Biochemist: A tryptophan sits on a strand in this site, with arginines and tyrosines nearby. The target is a PadR family transcriptional regulator from Bacillota, and the binder is a 94-residue minibinder.

The target sequence, possibly a single domain, is: MQKMCGQDNPKHQCHCQGTRMERFIQPCLLLLLHEKPTHGYELMESLKEFGFEDGGDPGLVYRNLRKLEEEGFVTSEWETEGTGPAKRLYSVTDTGIDLIHSWSAHIQSNINRLQYFLQRYRNSLGSQPKNEE

The starting binder is: SIMKEMEDFVKLLKEALKKLPKMDDEEIADYLNEHRKDLSDGAILLKRFRKKVSPKIVKEAKKLMKKVVPYVDKVLKLNPYFFELRFDLQEAIQ

Predicted structure:
């Protein structure tokens, strides 16, 4: 009888998705803004497509936008045309585009490492049949 | 100058606090939408430059912002763009 991840040790539950999603919010924001200049609320909706549950925490989104803007990767301007009150429109800068490329290379490297782990797993433990009835 | 901008921000906050208590929720939302740019930008500038501005002005602005946030909270669900304003005010208060 084999134990499942986290079944017998509640202190050591599987955290395969925890703070990793927080780490990837910046490349997701940068990529979305490269595709189209976007308002902050709409970015929260688009983040759902990257697996951020409930569109991400608004504080997390705006904290990262302000940080990216302060560092020169994002810029914003008030959009005053059209109907209704002014809205802040976010855009990626040329330096932000360079950061997207760097993140893409980093992500690919991580994918390669994770794939290597799974290959080793399949060639050893994962290739051993479980005793099912 | 940054000192002048912070003095203008304090004036904006004071004027808002004279008007907001007399308004219903729809009037509050309209007022905050009209001033959202100046309120958000003022909060961002305060947070960014608070070490280069008079501590007295910083303390007064924080005190006034703490009084404005509850009015943003009253209308938060009426317009999702108020989440950004609320965030900017809270970050500047901290």
């Amino acid at each position: 009888m084999q134990k499942m991840c986290g079944q017998d040790n509640p202190k050591h539950q599987c955290h395969c998705q925890g703070t990793r999603m927080e780490r990837f919010i910046q490349p997701c924001l940068l990529l979305l803004l490269h595709e189209k200049p976007t308002h902050g609320y709409e970015l929260m909706e688009s983040l759902k497509e990257f697996g951020f549950e409930d569109g991400g925490d608004p504080g997390l989104v705006y904290r990262n936008l302000r940080k990216l803007e302060e560092e020169g990767f994002v810029t914003s301007e008030w959009e005053t045309e059209g109907t209704g009150p002014a809205k802040r429109l976010y855009s990626v800068t040329d330096t932000g585009i360079d950061l997207i490329h760097s993140w893409s290379a980093h992500i690919q490297s991580n994918i390669n490492r994770l794939q290597y782990f799974l290959q080793r797993y399949r060639n050893s433990l994962g290739s051993q049949p479980k005793n099912e009835e | 100058s940054i000192m002048k901008e912070m003095e203008d921000f304090v004036k904006l906050l004071k004027e808002a606090l004279k008007k907001l208590p007399k308004m219903d929720d729809e009037e509050i939302a309209d007022y905050l939408n009209e001033h959202r740019k100046d309120l958000s930008d003022g909060a961002i500038l305060l947070k960014r430059f608070r070490k280069k501005v008079s501590p007295k002005i910083v303390k007064e602005a924080k005190k006034l912002m703490k009084k404005v946030v509850p009015y943003v909270d009253k209308v938060l669900k009426l317009n999702p763009y108020f989440f950004e304003l609320r965030f900017d005010l809270q970050e500047a208060i901290q």

How do they meet?

Structural biologist: All the structures and binding effects here are model predictions, so experiments might show something different. The binder's helix 2 lies against that tryptophan, target W78, and reaches target R88. Its helix 4 covers target Y41 and Y62 and brings acidic side chains to target R66 and R88.

Biochemist: The first candidate is E34K, at a helix 2 position with no lasting target contact. Is predicted binding better after it, or not?

Structural biologist: Not better; about unchanged. The lysine finds no steady partner either, which probably explains why reversing the charge matters so little. The starting design remains the incumbent.

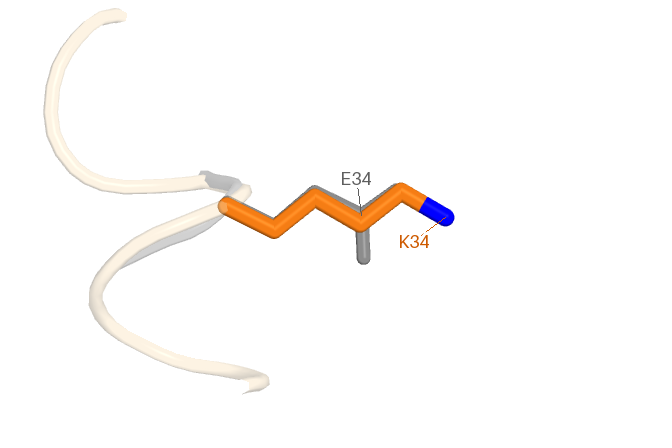
E34K, with the old side chain gray and the new one orange; target residues, blue in close-ups, are too distant to appear here. Each close-up shows one of several predicted models, with close polar atoms joined by dashes; a bond that most other predictions lack is treated as absent in the text.

Biochemist: Binder R36, in helix 2, hydrogen-bonds to the backbone of target A86. Should R36Y be considered a predicted gain-of-binding variant?

Structural biologist: No, it is predicted to lose binding. The tyrosine rests against target W78 and A86, while binder Y81 gains a hydrogen bond to target E42 and binder F83 meets target Y62. These added contacts don't explain the loss.

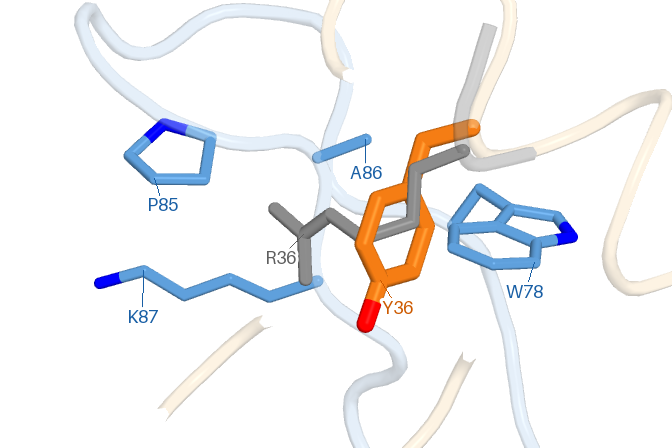
R36Y beside target W78, P85, A86 and K87.

Biochemist: Binder D88, in helix 4, forms a salt bridge with target R66. Gain, loss or no change from D88W?

Structural biologist: A large predicted loss, with no reliable placement of the binder. A bulky, neutral indole cannot replace the charge pairing, which is the likely trouble.

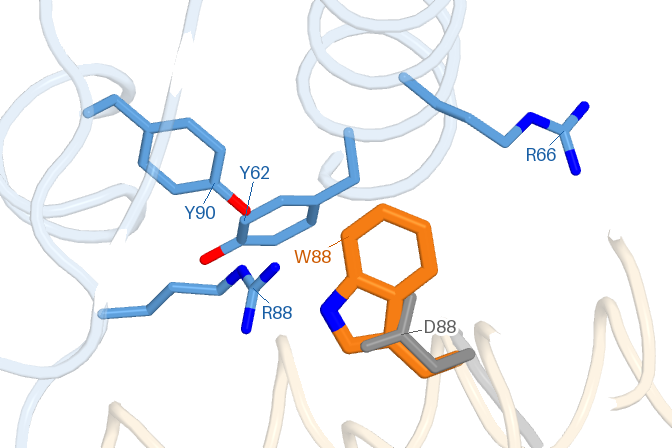
D88W with target Y62, R66, R88 and Y90.

Biochemist: Binder E84, in helix 4, lies against target Y62 and R88, forms salt bridges with R66 and R88, and hydrogen-bonds to Y90. Hypothetically, would E84D make binding worse or better?

Structural biologist: Far worse in the prediction, and the binding arrangement becomes uncertain. Aspartate keeps the charge but is a methylene shorter, so it probably cannot reach all those partners.

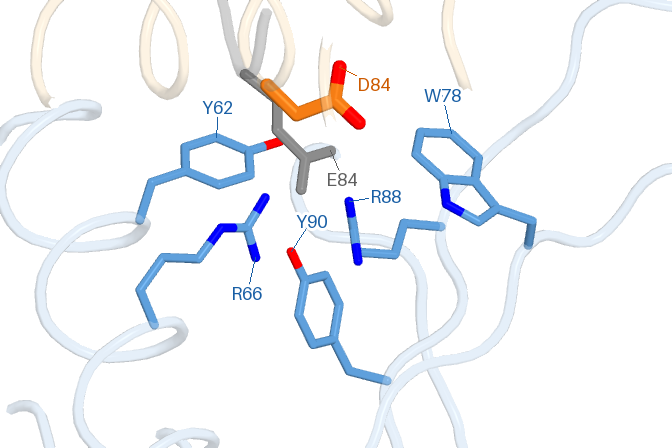
E84D among target Y62, R66, R88 and Y90.

Biochemist: D88Q puts an amide in place of the binder aspartate paired with target R66. Is modelled binding better, or not?

Structural biologist: Not. It's far worse, and no dependable pose emerges. Glutamine can hydrogen-bond, but polarity without negative charge seems insufficient here.

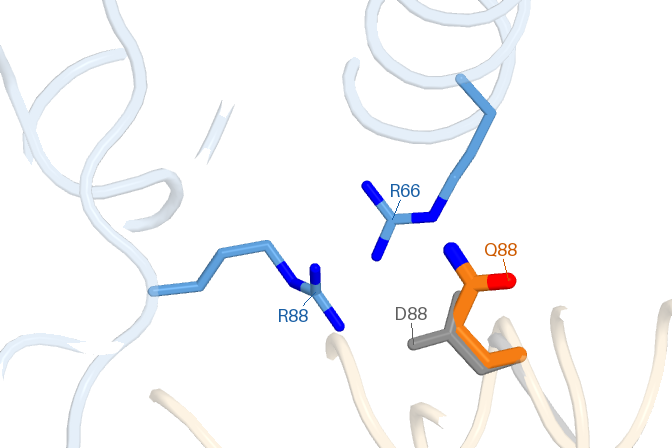
D88Q laid onto the earlier design's pose, with target R66 and R88.

Biochemist: R36A removes the binder side chain that bonds to the backbone of target A86. Should it count as a gain-of-binding variant?

Structural biologist: Yes, it gains predicted binding and becomes the incumbent. Alanine sits against target W78, and binder N33 takes over the hydrogen bond to A86. Binder Y81 also meets target P85, and binder F83 meets target Y62. Removing the arginine may let the neighbouring residues settle more favorably.

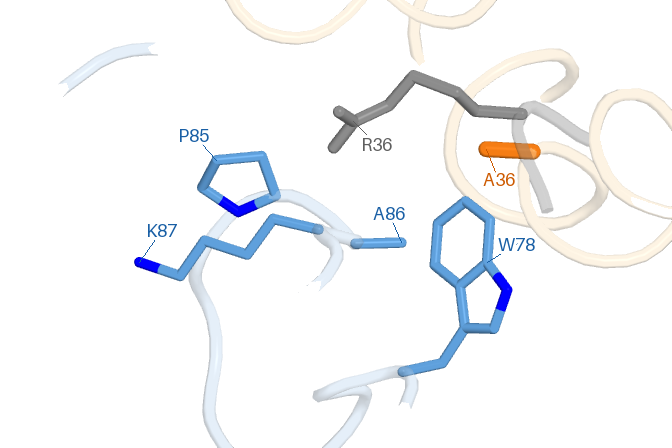
R36A beside target W78, P85, A86 and K87.

Biochemist: On that background, D88N keeps roughly the shape of the aspartate that pairs with target R66. Gain, loss or no change?

Structural biologist: Loss, and a large one, as computed. Asparagine only grazes R66. Binder S40 loses its hydrogen bond to target R88, though binder F83 and E84 gain packing against target Y41 and Y90, respectively. With size nearly preserved, the missing charge is the likeliest cause.

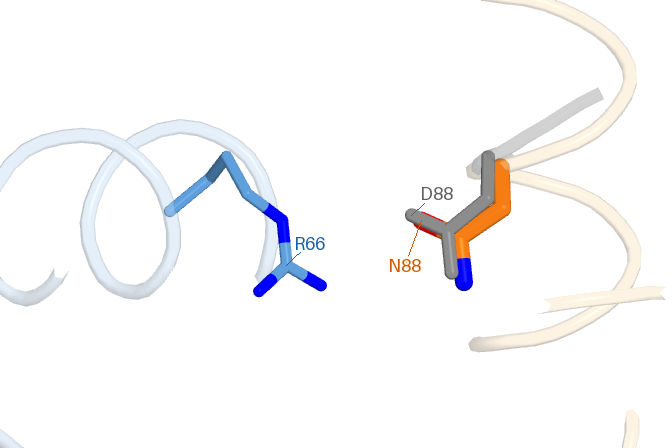
D88N next to target R66.

Biochemist: Binder F83, early in helix 4, leans on target P58 and Y62. Would F83P make this a worse binder or a better one?

Structural biologist: Better, by prediction, so the incumbent is now R36A+F83P. Proline hardly reaches P58 or Y62, and binder E84 stops packing against target R88 while keeping the salt bridge. The contacts don't explain the gain. Proline can suit a helix's first turn and might steady the backbone, but that is conjecture.

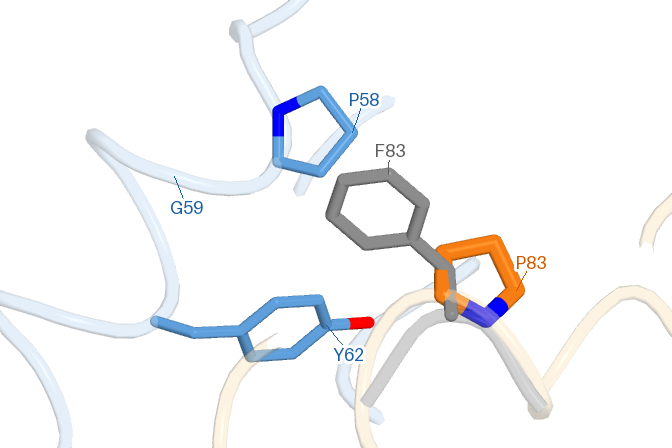
F83P with target P58, G59 and Y62.

Biochemist: Binder F87, in helix 4, covers target G59, Y62 and R63. Is binding expected to be better after F87R, or not?

Structural biologist: Not. It's far worse, and the binder has no convincing placement. Glycine leaves room on the target helix that a flat ring can fill. Arginine probably fits it poorly and brings positive charge near target R63 and R66.

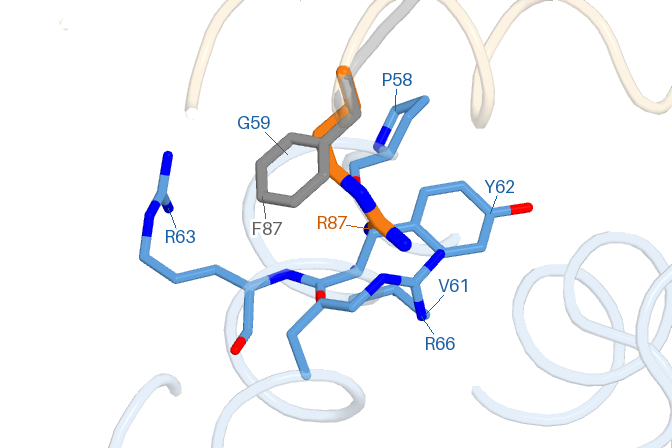
F87R laid onto the earlier design's pose, with target G59, Y62, R63 and R66.

Biochemist: Binder E84 still touches target Y62 and bonds to R66, R88 and Y90. Should E84T be considered a gain-of-binding variant?

Structural biologist: No, predicted binding falls sharply, leaving the pose in doubt. Threonine is short and neutral. Taken with the aspartate result, this suggests the position needs glutamate's reach, probably along with its charge.

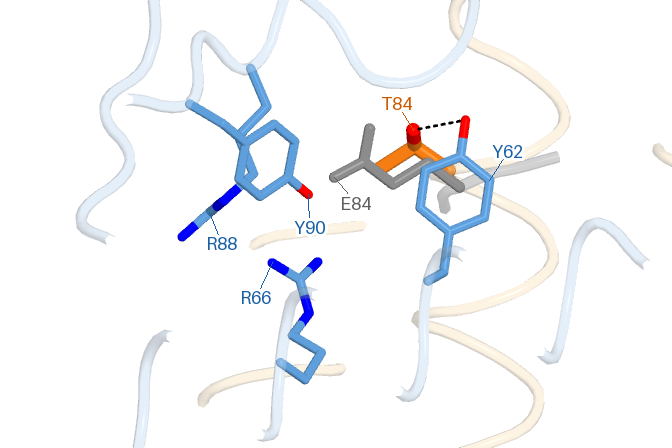
E84T among target Y62, R66, R88 and Y90.

Biochemist: Binder A36 rests on target W78. Gain, loss or no change from A36M?

Structural biologist: Essentially no predicted change, so alanine stays. Methionine touches both W78 and target A86. Smallness alone therefore seems not to be the point: a flexible, nonpolar chain may fit where charged arginine or rigid tyrosine does less well.

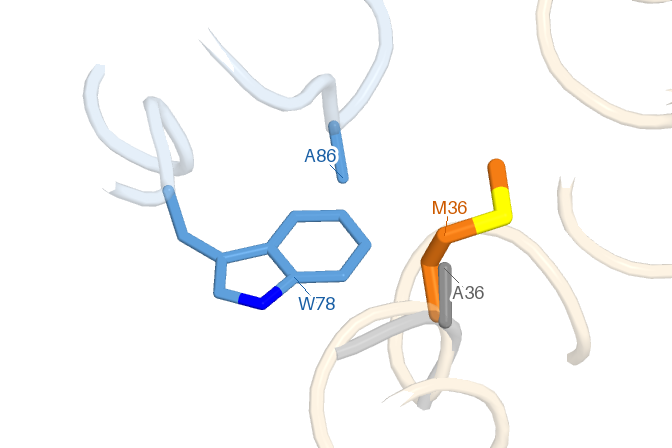
A36M beside target W78 and A86.

Biochemist: D88V puts a branched hydrocarbon where the binder forms its salt bridge with target R66. Hypothetically, worse binding or better?

Structural biologist: Worse, as modelled. Valine just brushes R66, and binder E84 loses its own bridge to that arginine, although binder Y81 picks up target H39. The aspartate may help hold R66 in place for E84.

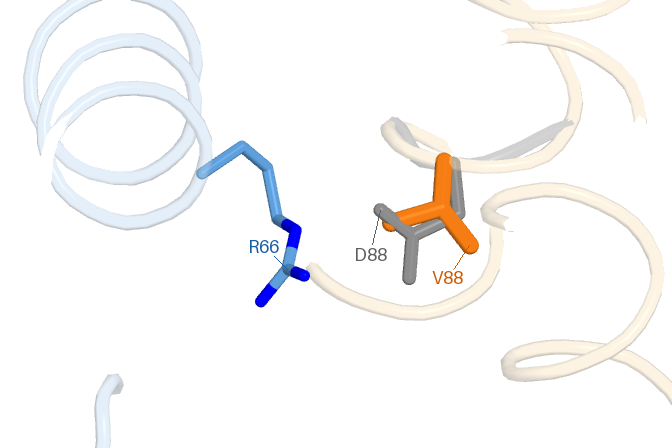
D88V next to target R66.

Biochemist: Binder K37, in helix 2, lies along target W78. Is predicted binding better after K37V, or not?

Structural biologist: Not. It's worse. Valine still touches W78, but binder A36 no longer does, while binder Y81 and P83 gain contact with target H39 and P58, respectively. The helix may sit differently without lysine's long, charge-tipped chain.

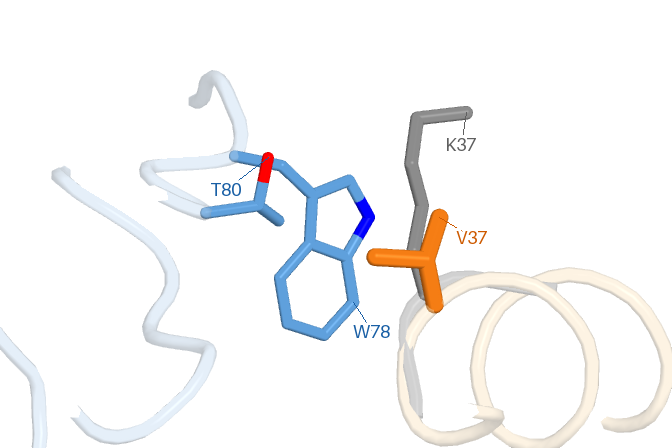
K37V with target W78 and T80.

Biochemist: Binder Y81, in helix 4, nestles against target Y41, P85 and K87 and hydrogen-bonds to E42. Should Y81L count as a gain-of-binding mutation?

Structural biologist: No, it loses binding in the prediction. Leucine contacts target W78 and A86 instead, and binder P83 settles against target P58. Lacking the ring and hydroxyl, leucine apparently cannot span the target's helix and loop as tyrosine does.

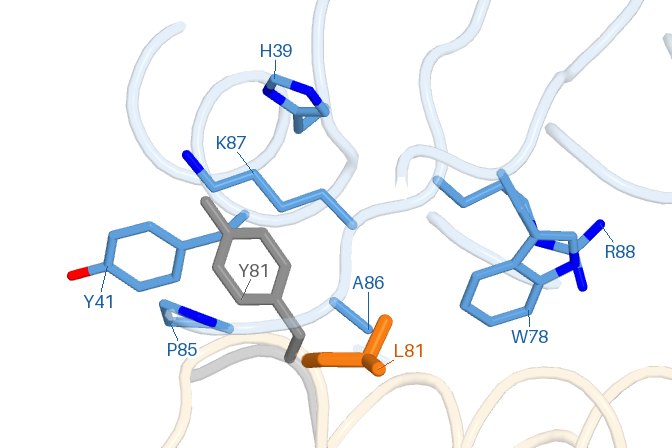
Y81L among target Y41, W78, P85, A86 and K87.

Biochemist: F87N replaces the binder ring over target G59, Y62 and R63 with a small amide. Gain, loss or no change?

Structural biologist: A predicted loss. Asparagine keeps only Y62, while binder E91 comes against target R63. As with arginine, the likely cost is giving up a broad nonpolar face on that helix.

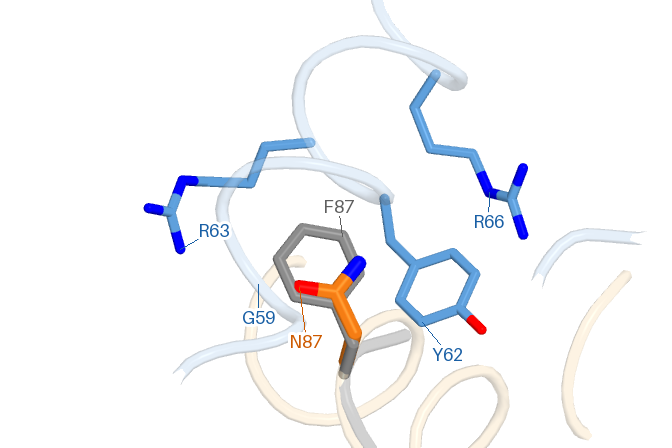
F87N with target G59, Y62, R63 and R66.

Biochemist: K37M keeps a long side chain where the binder's lysine lies on target W78. Would that make binding worse or better?

Structural biologist: Far worse, by prediction, with no trustworthy pose. Since valine also loses ground, hydrophobic contact alone seems insufficient. Lysine's charge may matter, perhaps through attraction to the indole ring, but the contacts don't establish that.

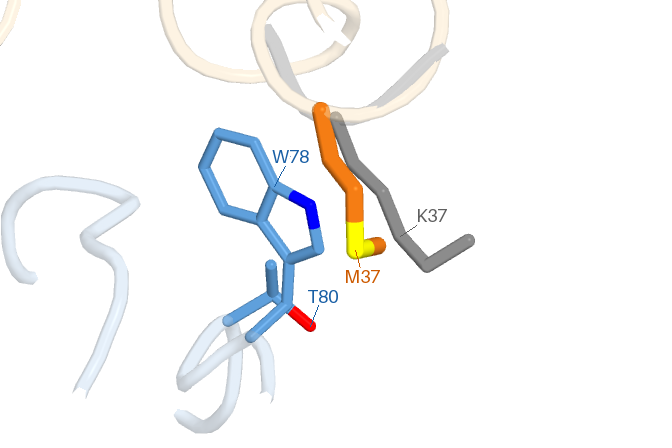
K37M laid onto the earlier design's pose, with target W78 and T80.

Biochemist: Binder P80, in the loop before helix 4, sits against target Y41. Is computed binding better after P80M, or not?

Structural biologist: Not. It's much worse, and the binder's position is uncertain. Proline both restricts a loop and stacks well on aromatic rings, and flexible methionine may sacrifice both advantages.

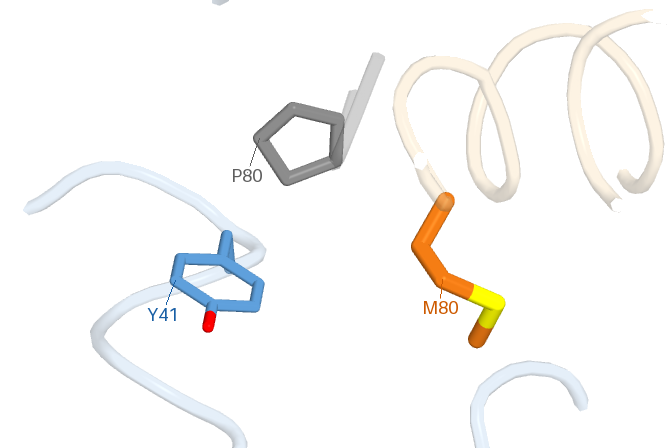
P80M laid onto the earlier design's pose, with target Y41.

Biochemist: Y81D changes the binder tyrosine that meets target Y41, E42, P85 and K87. Should this candidate be considered a gain-of-binding variant?

Structural biologist: No, it is predicted to lose heavily. Aspartate retains only Y41. Binder N33 also loses its bond to target A86, and binder A36 leaves target W78. Lost ring packing probably hurts, as with leucine, and repulsion from target E42 may add to it.

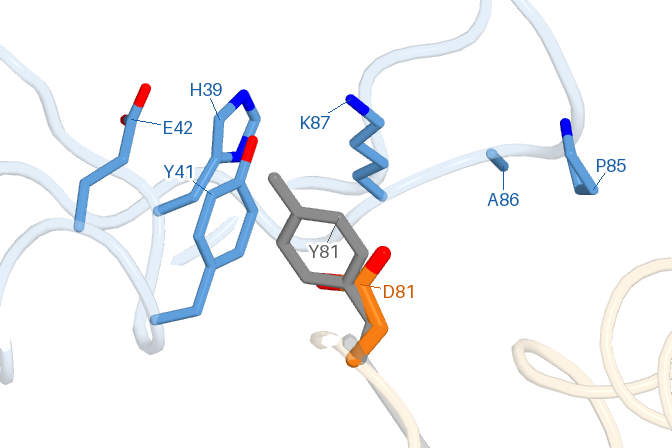
Y81D among target Y41, E42, P85 and K87.

Biochemist: Binder P83 only skims target P58 and Y62. Gain, loss or no change from P83K?

Structural biologist: A large computed loss. Lysine reaches target Y41, and binder E84 regains packing against target R88, so the contacts offer no clear explanation. Losing proline's rigidity may contribute, and a positive charge may be unwelcome where neutral phenylalanine is tolerated.

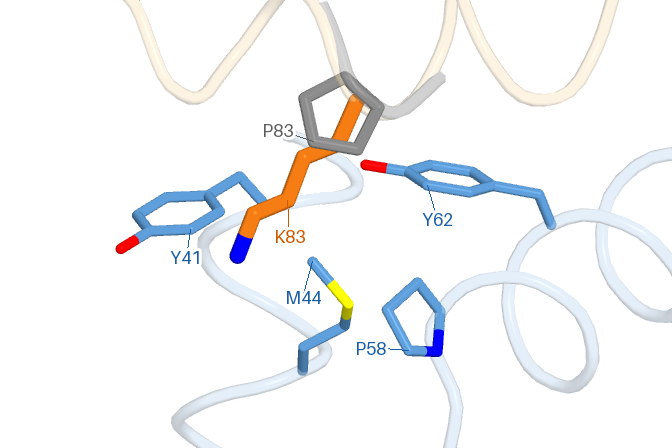
P83K with target Y41, M44, P58 and Y62.

Biochemist: Which design comes out best overall?

Structural biologist: R36A+F83P. Its predicted binding is far better than the starting design's, and its interface is modelled with confidence.

Its sequence is: SIMKEMEDFVKLLKEALKKLPKMDDEEIADYLNEHAKDLSDGAILLKRFRKKVSPKIVKEAKKLMKKVVPYVDKVLKLNPYFPELRFDLQEAIQ

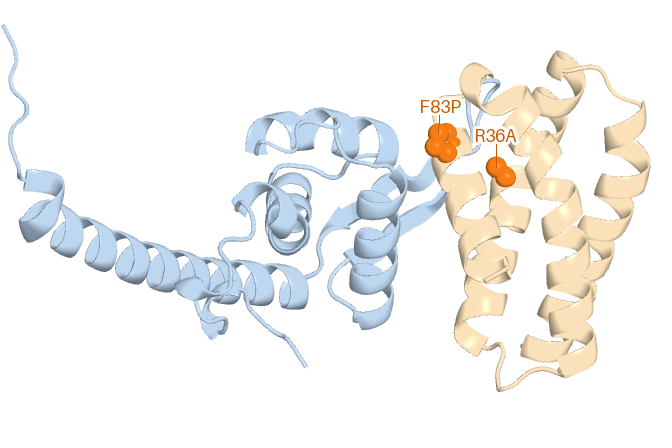
The whole final complex, with the target pale blue, the binder pale orange and the side chains of R36A+F83P as orange spheres.

Biochemist: So what does this target want from a binder?

Structural biologist: The predictions favor acidic side chains facing target R66 and R88. On the binder, that means glutamate at 84, where shorter residues fare badly, and aspartate at 88, where every neutral replacement tried loses ground. They also favor rings around those charges: binder F87 over target G59, Y62 and R63, binder Y81 between target Y41, E42 and P85, and binder P80 against target Y41.

Around target W78, they favor lysine at binder position 37 and alanine or methionine at 36, rather than arginine or tyrosine. Binder N33, S40 and D41 supply hydrogen bonds nearby and I44 rests on target R66, though no mutation tests these. Proline is preferred at binder position 83 despite making little contact.

The predictions argue against positive charge at binder positions 83 and 87, an acid at 81, and trading the interface's charged residues for hydrophobic ones. They also warn against choosing a mutation simply because it adds contacts.